# Nanobody replacements at a helical site on ribonuclease VapC

An arginine on a loop of ribonuclease VapC, from Pseudonocardiaceae, marks an otherwise mostly helical site that mixes charged, aromatic and aliphatic side chains. The binder is a 113-residue nanobody. All structures and effects on binding here come from computer modelling, with nothing measured.

Target sequence: MIVVDAGVLIAHFDRTEVHHERATRLLLATGDEPLRMGALTMAEVLVGPCKTGTEDTVRRAMDQLGLQVVGLSSSQVAALAGLRATTGLPMPDCCSLLTAETYGAKLATFDDRLMRIAAVRAVHVLS

Starting nanobody: DVQLVESGGGLVQPGGSLRLSCAASESISGIYNMAWYRQGPGEQRELVAVIFDSGSTAYADSVKGRFTISRDNAKNMVYLLMSNLRPEDTAVYYCNRLYEGPWGQGTQVTVSS

Predicted complex (target, then binder):
């Protein structure tokens, strides 16, 4: 299982992004591993498309990737708050990291700070 | 919009080769990332290969080293050269601009002994 952060997914969808080809290669190299994204992370991805009425493009891309959105459970609220408090990461990044820890999943990110914090917490980073 | 027609599928033995073709109704040169997808029986459609507008390429690990995507922008053609084919490559293959719709009919590739 691979949890994908917003930066990787945005770069994959937007061919003008500096990491566009890197993101596409990363996602293709995942083979048959299930791709997941936290609900708050996906909301972050959808802000731009919502402004431009292009949400259908993101939905098609999710279907073609086999990317599924996972929600937070009420049992994870305290852990999420603790992660935000101790790391200072943006809340979507906290959700991605917590999701990866919960499922023993790999985390796909290009963010140096998220990579460093994930490594300290023994989460395998794909970059 | 752009219409894409896939062809070149067929029945082939394991270890064999096929070349798939994708004809575009309009110019695709320099503007689009083009992709091949495949869908096996009861499976979801999966991305197999991409050729970027830069001309560089990317492949799913399951096909890397065996499949080659290429394009001829003057002819509005995209190709997938498949070699050392395996039974698990059996699928309907689709060509499209990356993350665009709608889908064509595809071309059936069957690898069986």
């Amino acid at each position: 299982m691979i949890v994908v952060d917003a930066g990787v997914l945005i770069a994959h969808f937007d061919r003008t992004e500096v990491h566009h080809e890197r993101a596409t290669r990363l996602l293709l190299a995942t083979g048959d591993e299930p791709l997941r994204m936290g609900a708050l992370t996906m909301a972050e991805v959808l802000v731009g498309p919502c402004k431009t009425g292009t949400e259908d493009t993101v939905r098609r891309a999710m279907d073609q990737l086999g990317l599924q959105v996972v929600g937070l459970s009420s049992s994870q609220v305290a852990a999420l708050a603790g992660l935000r408090a101790t790391t200072g990461l943006p809340m979507p990044d906290c959700c991605s990291l917590l999701t990866a820890e919960t499922y023993g999943a790999k985390l796909a990110t290009f963010d140096d700070r998220l990579m460093r914090i994930a490594a300290v917490r023994a989460v395998h980073v794909l970059s | 919009d752009v219409q894409l027609v896939e062809s070149g599928g067929g029945l082939v033995q394991p270890g064999g080769s096929l070349r798939l073709s994708c004809a575009a109704s309009e110019s695709i040169s320099g503007i689009y990332n083009m992709a091949w997808y495949r869908q096996g029986p009861g499976e979801q459609r999966e991305l197999v290969a991409v050729i970027f507008d830069s001309g560089s390429t990317a492949y799913a690990d399951s096909v890397k080293g065996r499949f080659t995507i290429s394009r001829d922008n003057a002819k509005n053609m995209v190709y997938l050269l498949m070699s050392n084919l395996r039974p698990e490559d059996t699928a309907v293959y689709y060509c499209n601009r990356l993350y665009e719709g709608p889908w064509g009919q595809g071309t059936q590739v069957t690898v069986s002994s």

Numbering runs sequentially along each chain rather than by an antibody scheme. Every replacement is in the nanobody, and each candidate is compared with the parent, the best design so far.

At the start, the nanobody's CDR1 reaches target R15 and H20, CDR2 lies along the target helix bearing E21, T24 and R25, and CDR3 meets the region around target H12. Framework L47 and D61 rest against target L28 and A29.

## F52Y

F52Y underperforms the parent in silico by a wide margin. In the parent, this CDR2 phenylalanine lies against target H20, E21 and T24, whereas the candidate has no reliable pose. Tyrosine adds only a hydroxyl, which may lack room or a partner here.

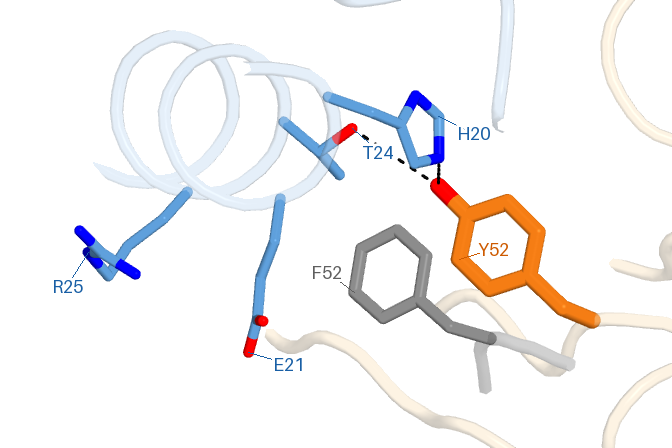
F52Y beside target H20, E21, T24 and R25, with the old side chain gray, the new one orange and target residues blue. Here and below, any dashes link polar atoms that lie close in one sampled model; the discussion ignores those that don't recur across predictions.

## S54V

With S54V, the candidate heavily underperforms in silico. The CDR2 serine donates a hydrogen bond to target E21, and the model cannot place the valine variant with confidence. A branched hydrocarbon plausibly makes a poor neighbor for that carboxylate.

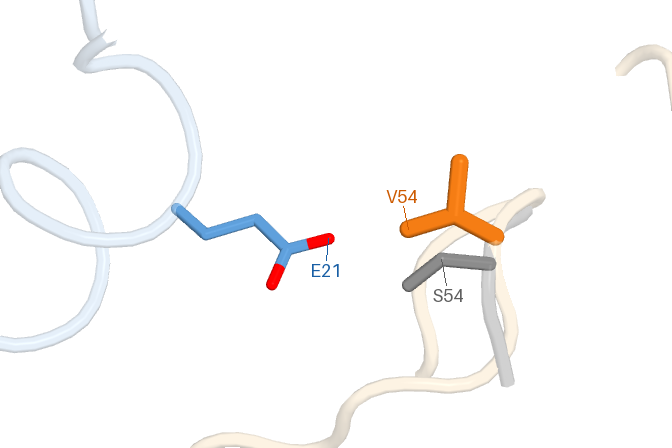
S54V near target E21, overlaid on the parent's pose.

## D53Y and Y99V

Together, D53Y and Y99V underperform badly in silico. Parent D53, in CDR2, forms a salt bridge with target R15. Y99, in CDR3, hydrogen-bonds to target H12 and nestles against H12, F13, A61, Q64 and L65. No dependable pose emerges, and either the lost charge or the lost ring could be responsible.

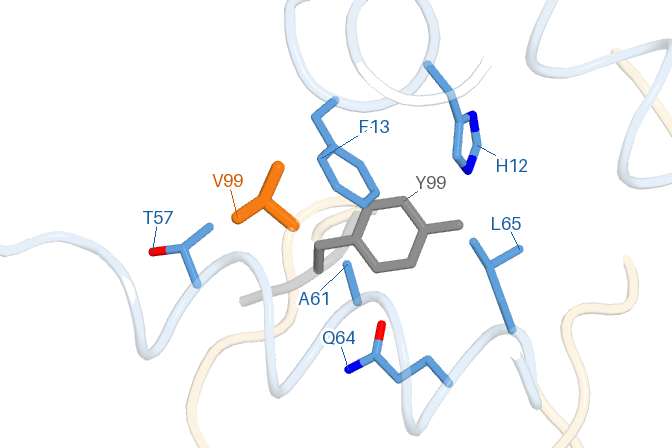
Y99V on the parent's pose, with target H12, F13, A61, Q64 and L65.

## N33E and Y59V

The candidate carrying N33E and Y59V outperforms the parent in silico. In CDR1, E33 keeps the asparagine's hydrogen bond to target H20 and also lies against that residue. In CDR2, Y59 grazes target L28 and A29, while V59 grazes only L28. The longer, acidic side chain may suit the histidine, although neither replacement is tested alone. Both carry forward.

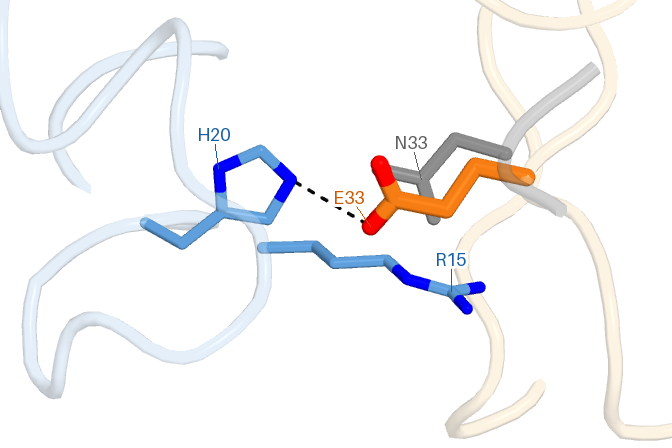
N33E with target R15 and H20.

## S54I

S54I falls far short, underperforming the new parent in silico. The serine's hydrogen bond to target E21 gives way to a glancing contact, and nanobody E33 loses its packing against target H20. As with valine, the likely problem is nonpolar bulk where a small hydrogen-bond donor sat.

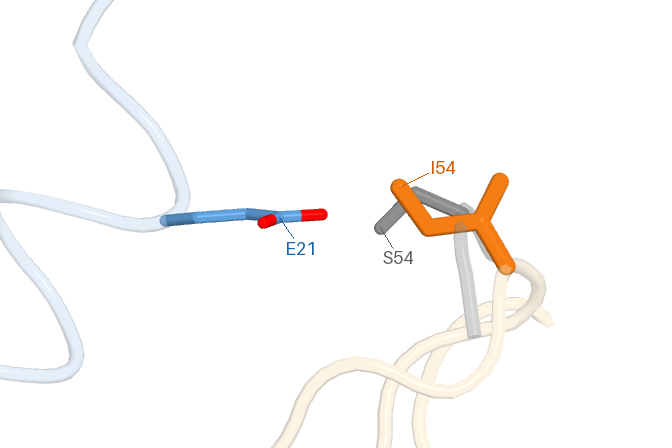
S54I next to target E21.

## Y32Q, S56R and Y99F

Combining Y32Q, S56R and Y99F gives a candidate that underperforms in silico. In CDR1, Q32 hydrogen-bonds to and leans on target R15, which Y32 only brushes. In CDR2, R56 trades the serine's hydrogen bonds to target E21 and R25 for a salt bridge with E21, but brings positive charge close to R25.

F99 lacks the hydroxyl and loses the hydrogen bond to target H12. Its ring stays against H12 and F13 but leaves A61, Q64 and L65 for R15 and H20. Repulsion at 56 or the rearrangement at 99 could outweigh the new contacts.

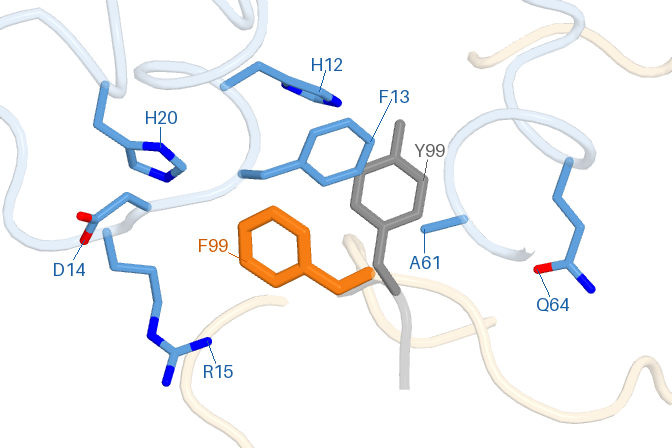
Y99F among target H12, F13, R15, H20, A61 and Q64.

## I31Y and F52D

I31Y with F52D underperforms severely in silico. Parent I31, in CDR1, hydrogen-bonds to target R15 through its backbone, an interaction tyrosine could in principle keep. Aspartate at 52 removes the ring lying against target H20, E21 and T24 and may repel E21. That is the likelier liability, but the candidate's placement is too uncertain to tell.

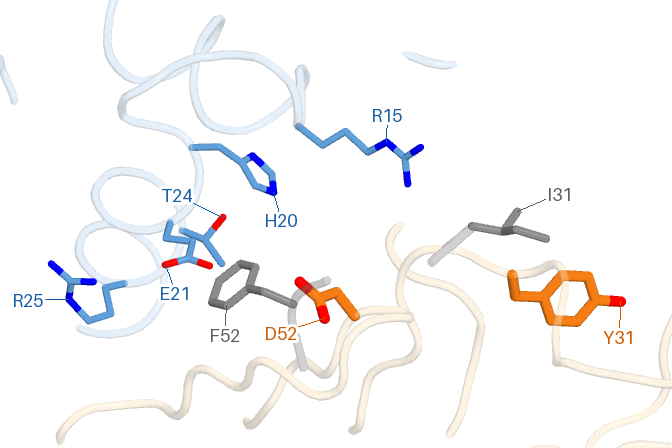
F52D and I31Y with target R15, H20, E21, T24 and R25.

## Y99N

On its own, Y99N outperforms the parent in silico. Asparagine keeps a hydrogen bond to target H12, adds one to its backbone and still sits against H12 and F13. It gives up the tyrosine's reach to target A61, Q64 and L65. The compact amide's polar fit apparently makes up for the smaller surface, and N99 joins the parent.

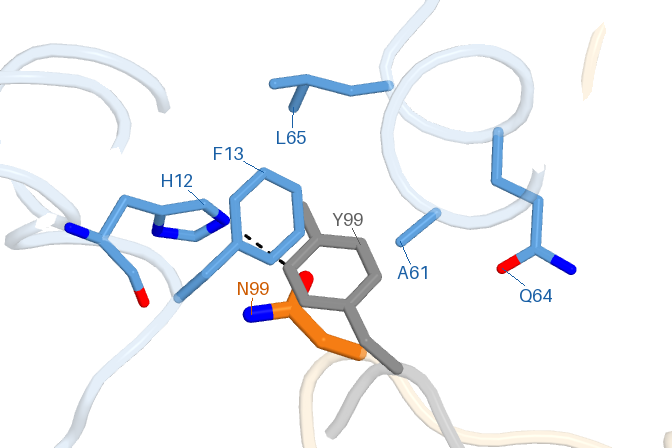
Y99N with target H12, F13, A61, Q64 and L65.

## F52H and V59L

Pairing F52H with V59L leaves the candidate underperforming by a long way in silico. A smaller, more polar ring replaces the one against target H20, E21 and T24, and leucine enlarges a residue that only skims target L28. The model settles on no trustworthy arrangement, so the effects cannot be separated.

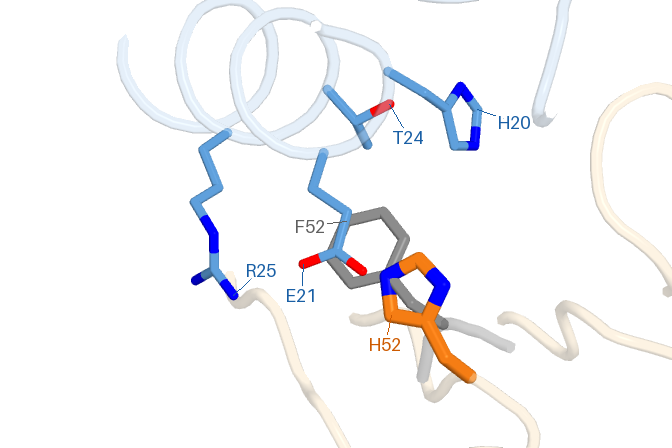
F52H superimposed on the parent's pose, near target H20, E21, T24 and R25.

## Y32F, D53Y and V59I

The set Y32F, D53Y and V59I greatly underperforms in silico. In this parent, Y32 rests against target R15, D53 pairs with its charge and V59 is marginal to the interface. The candidate cannot be positioned reliably. Losing the acid is a reasonable suspect, since the other replacements are conservative, but D53Y is again not isolated.

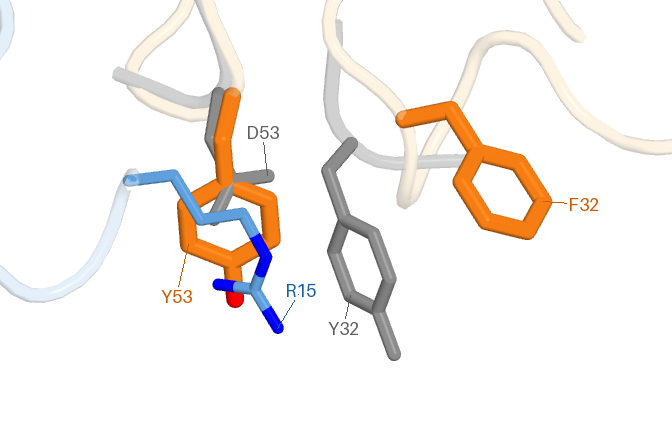
D53Y and Y32F around target R15, shown on the parent's pose.

## F52H

Taken alone, F52H underperforms sharply in silico. Histidine stays against target E21 and T24 but loses H20, and the pose shifts. Nanobody Y32 comes off target R15, while nanobody T57 loses its backbone hydrogen bond to target R25 and A58 its packing there. In this parent, the phenyl ring seems to help seat both CDR1 and CDR2.

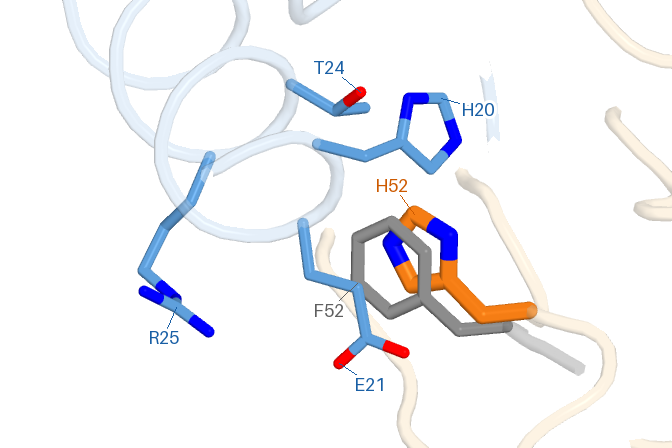
F52H with target H20, E21, T24 and R25.

## F52I, S54G and N99S

In silico, F52I, S54G and N99S together underperform by a large margin. They remove the ring against target H20, E21 and T24, the hydroxyl bonded to E21 and the amide at H12. No credible pose results, perhaps because several anchors change at once.

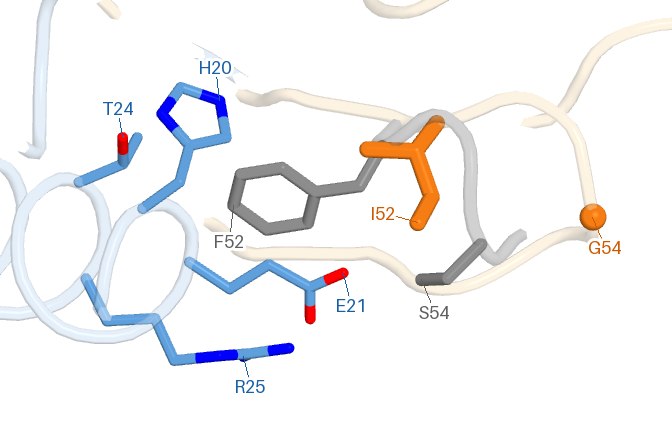
F52I and S54G laid onto the parent's pose, with target H20, E21, T24 and R25.

## Y32I, L98D and N99Y

A candidate with Y32I, L98D and N99Y underperforms in silico. I32 gives up the tyrosine's packing against target R15. In CDR3, D98 loses the leucine's light contacts with target H12, H20 and T24, and neither new residue touches the target steadily.

Y99 hydrogen-bonds to target H12 and lies against H12, F13 and A61, but lacks the asparagine's bond to the H12 backbone. New packing of nanobody E33 against target R15, and of nanobody E100 against target T57, evidently does not compensate.

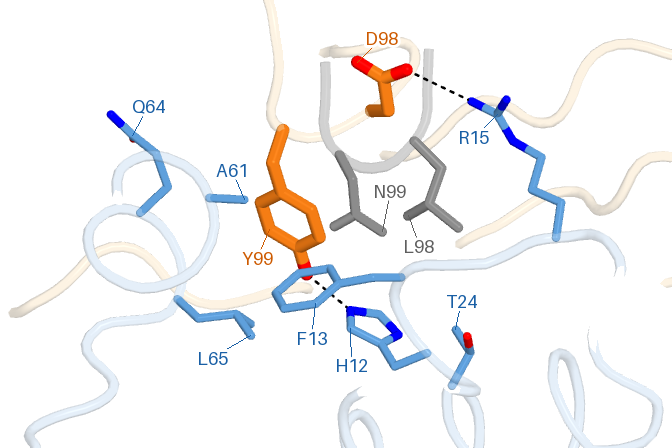
N99Y and L98D with target H12, F13, R15, T24, A61, Q64 and L65.

## V50Y, D53S and S54M

Three CDR2 replacements, V50Y, D53S and S54M, markedly underperform the parent in silico. Parent V50 lightly touches target T24 and L28, D53 forms a salt bridge with target R15, and S54 hydrogen-bonds to target E21. The candidate's position remains uncertain. Tyrosine may crowd the helix, while the other two replacements remove a charge partner and a hydrogen-bond donor.

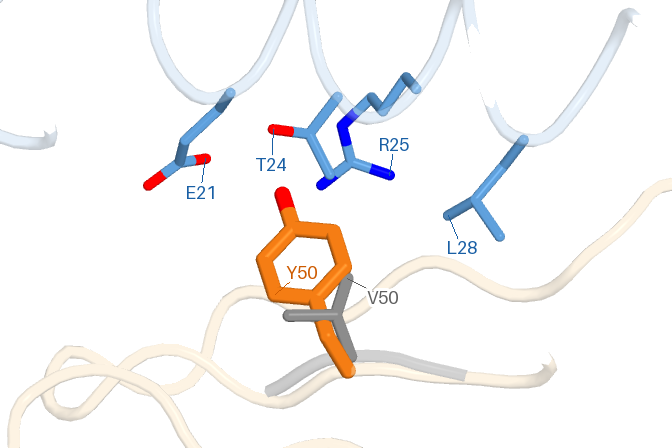
V50Y overlaid on the parent's pose, with target E21, T24, R25 and L28.

## Y32E, E33L and F52D

With Y32E, E33L and F52D, the candidate underperforms steeply in silico. The parent's rings at 32 and 52, against target R15 and the H20, E21 and T24 patch respectively, both become acids. Leucine's side chain cannot keep the hydrogen bond from E33 to target H20. No firm pose is predicted, and any attraction between E32 and R15 seems insufficient to offset these changes.

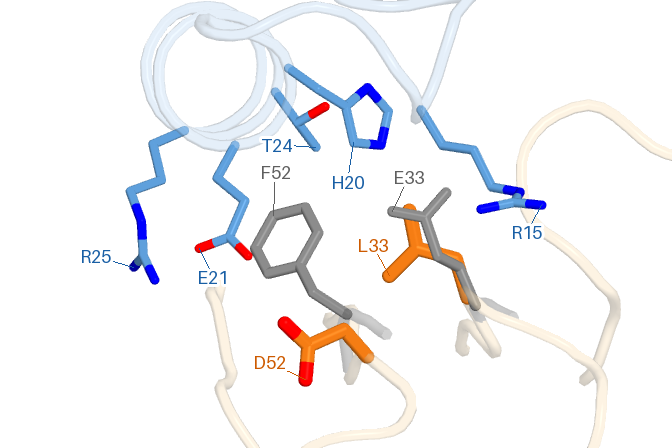
F52D and E33L on the parent's pose, with target R15, H20, E21, T24 and R25.

## Y32W, F52H and N99Y

Y32W, F52H and N99Y jointly outperform the parent in silico. W32 only brushes target R15, where tyrosine sat closely, and H52 contacts target E21 and T24 without H20. Y99 loses the asparagine's bond to the target H12 backbone but still hydrogen-bonds to H12. It spreads across H12, F13, A61, Q64 and L65 and adds a backbone hydrogen bond with target R60.

Elsewhere, framework Y37 now hydrogen-bonds to and rests against target Q64, and CDR2 V50 settles against target L28. Nanobody E33 loses its packing with target H20, and nanobody T57 its backbone bond to target R25.

Since F52H alone underperforms and asparagine earlier outperforms tyrosine at 99, the gain seems to depend on the combination, perhaps through closer engagement of the target helix bearing R60 and Q64. The contacts do not explain what W32 contributes. All three replacements carry forward.

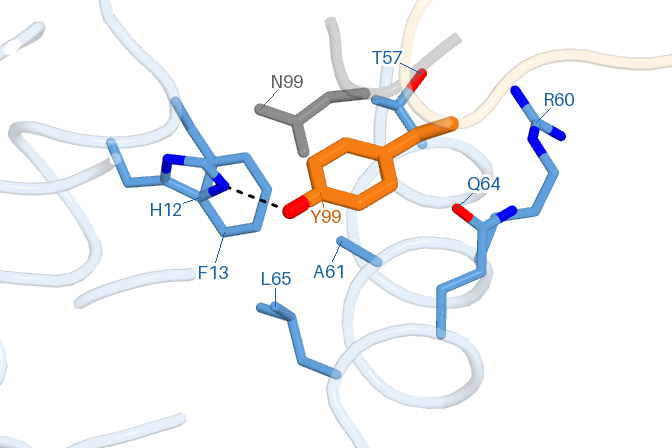
N99Y with target H12, F13, R60, A61, Q64 and L65.

## S54R, L98F and Y99E

With S54R, L98F and Y99E, the candidate underperforms drastically in silico. Parent S54 bonds to target E21, L98 just reaches target H12, and Y99 spans the patch from H12 to L65. The candidate's pose is unresolved. Arginine could in principle pair with E21, but its size, the larger F98 or a charge on the partly nonpolar patch may interfere.

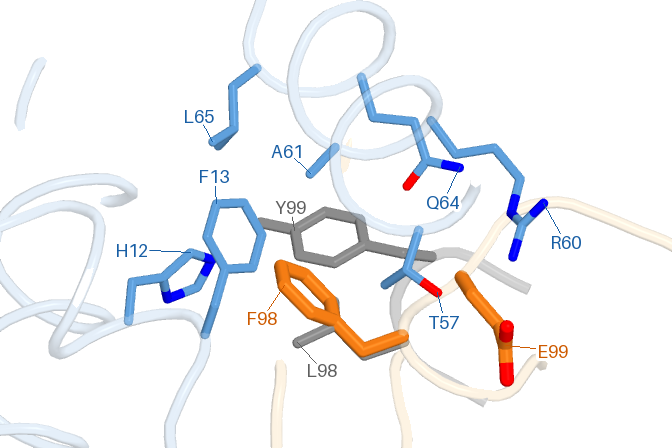
Y99E and L98F on the parent's pose, with target H12, F13, R60, A61, Q64 and L65.

## T57Y and A58R

The CDR2 pair T57Y and A58R strongly underperforms in silico. Nanobody T57 has only a faint contact with target R25, while A58 fits against target T24 and R25. No convincing pose is found. Arginine may crowd the helix and repel R25, though the tyrosine could also contribute.

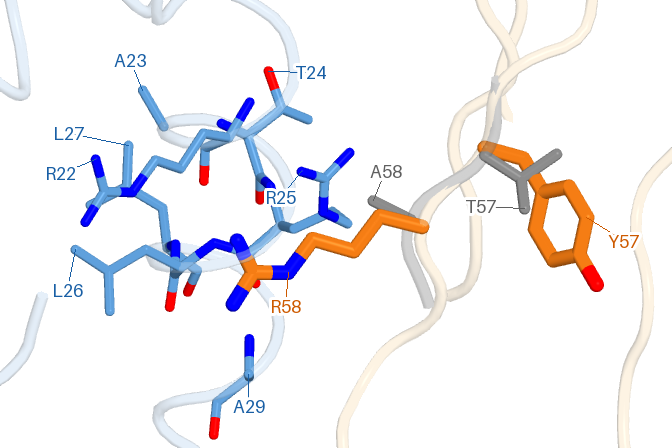
A58R and T57Y along the target helix around T24 and R25.

## H52R and S54E

H52R plus S54E underperforms the parent in silico, and by far. The replacements remove the ring against target E21 and T24 and exchange the hydrogen-bond donor beside E21 for a like charge. Repulsion and poor packing are both plausible, but the modelled placement is too doubtful to distinguish them.

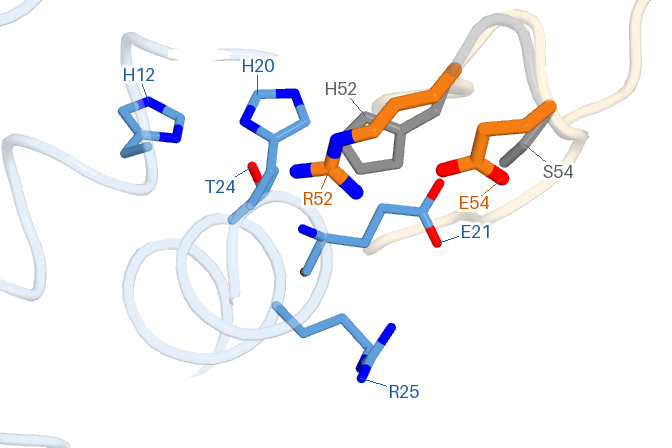
H52R and S54E overlaid on the parent's pose, with target H12, H20, E21, T24 and R25.

## The resulting design

The best design overall comes from the Y32W, F52H and N99Y candidate. It differs from the start by Y32W, N33E, F52H and Y59V, with position 99 back to tyrosine. It far outperforms the start in silico and has a confidently predicted interface, in which nanobody E100 also forms a salt bridge with target R60.

Final nanobody: DVQLVESGGGLVQPGGSLRLSCAASESISGIWEMAWYRQGPGEQRELVAVIHDSGSTAVADSVKGRFTISRDNAKNMVYLLMSNLRPEDTAVYYCNRLYEGPWGQGTQVTVSS

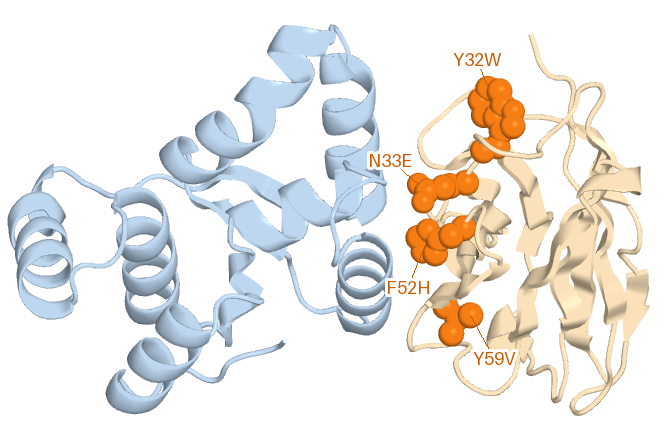
The whole final complex, with the target pale blue, the nanobody pale orange and side chains that differ from the start as orange spheres.

## What the predictions favor against VapC

Along the target helix bearing E21, the predictions favor a ring at nanobody position 52 and small hydroxyl side chains at 54 and 56. Phenylalanine suits 52 in the earlier parents, while histidine is favored only alongside W32 and Y99. Alanine at 58 fits against target T24 and R25, and aliphatic L47 and V50 cover target L28.

At target H12 and F13, position 99 is best served by a side chain that both packs and hydrogen-bonds, either asparagine or tyrosine depending on the rest of the design. In the final model, Y99, Y37 and E100 together engage the target helix bearing R60 and Q64.

Around target R15 and H20, the favored design uses the backbone of I31 and a glutamate at 33. Keeping D53 is prudent, although it is never replaced alone and its salt bridge is not among the final contacts.

The clearest things to avoid are branched nonpolar residues at 54 and an isolated change to tyrosine or histidine at 52. Combined replacements also suggest, less directly, keeping acids at 52 and 54 away from target E21, and arginines at 56 and 58 away from target R25.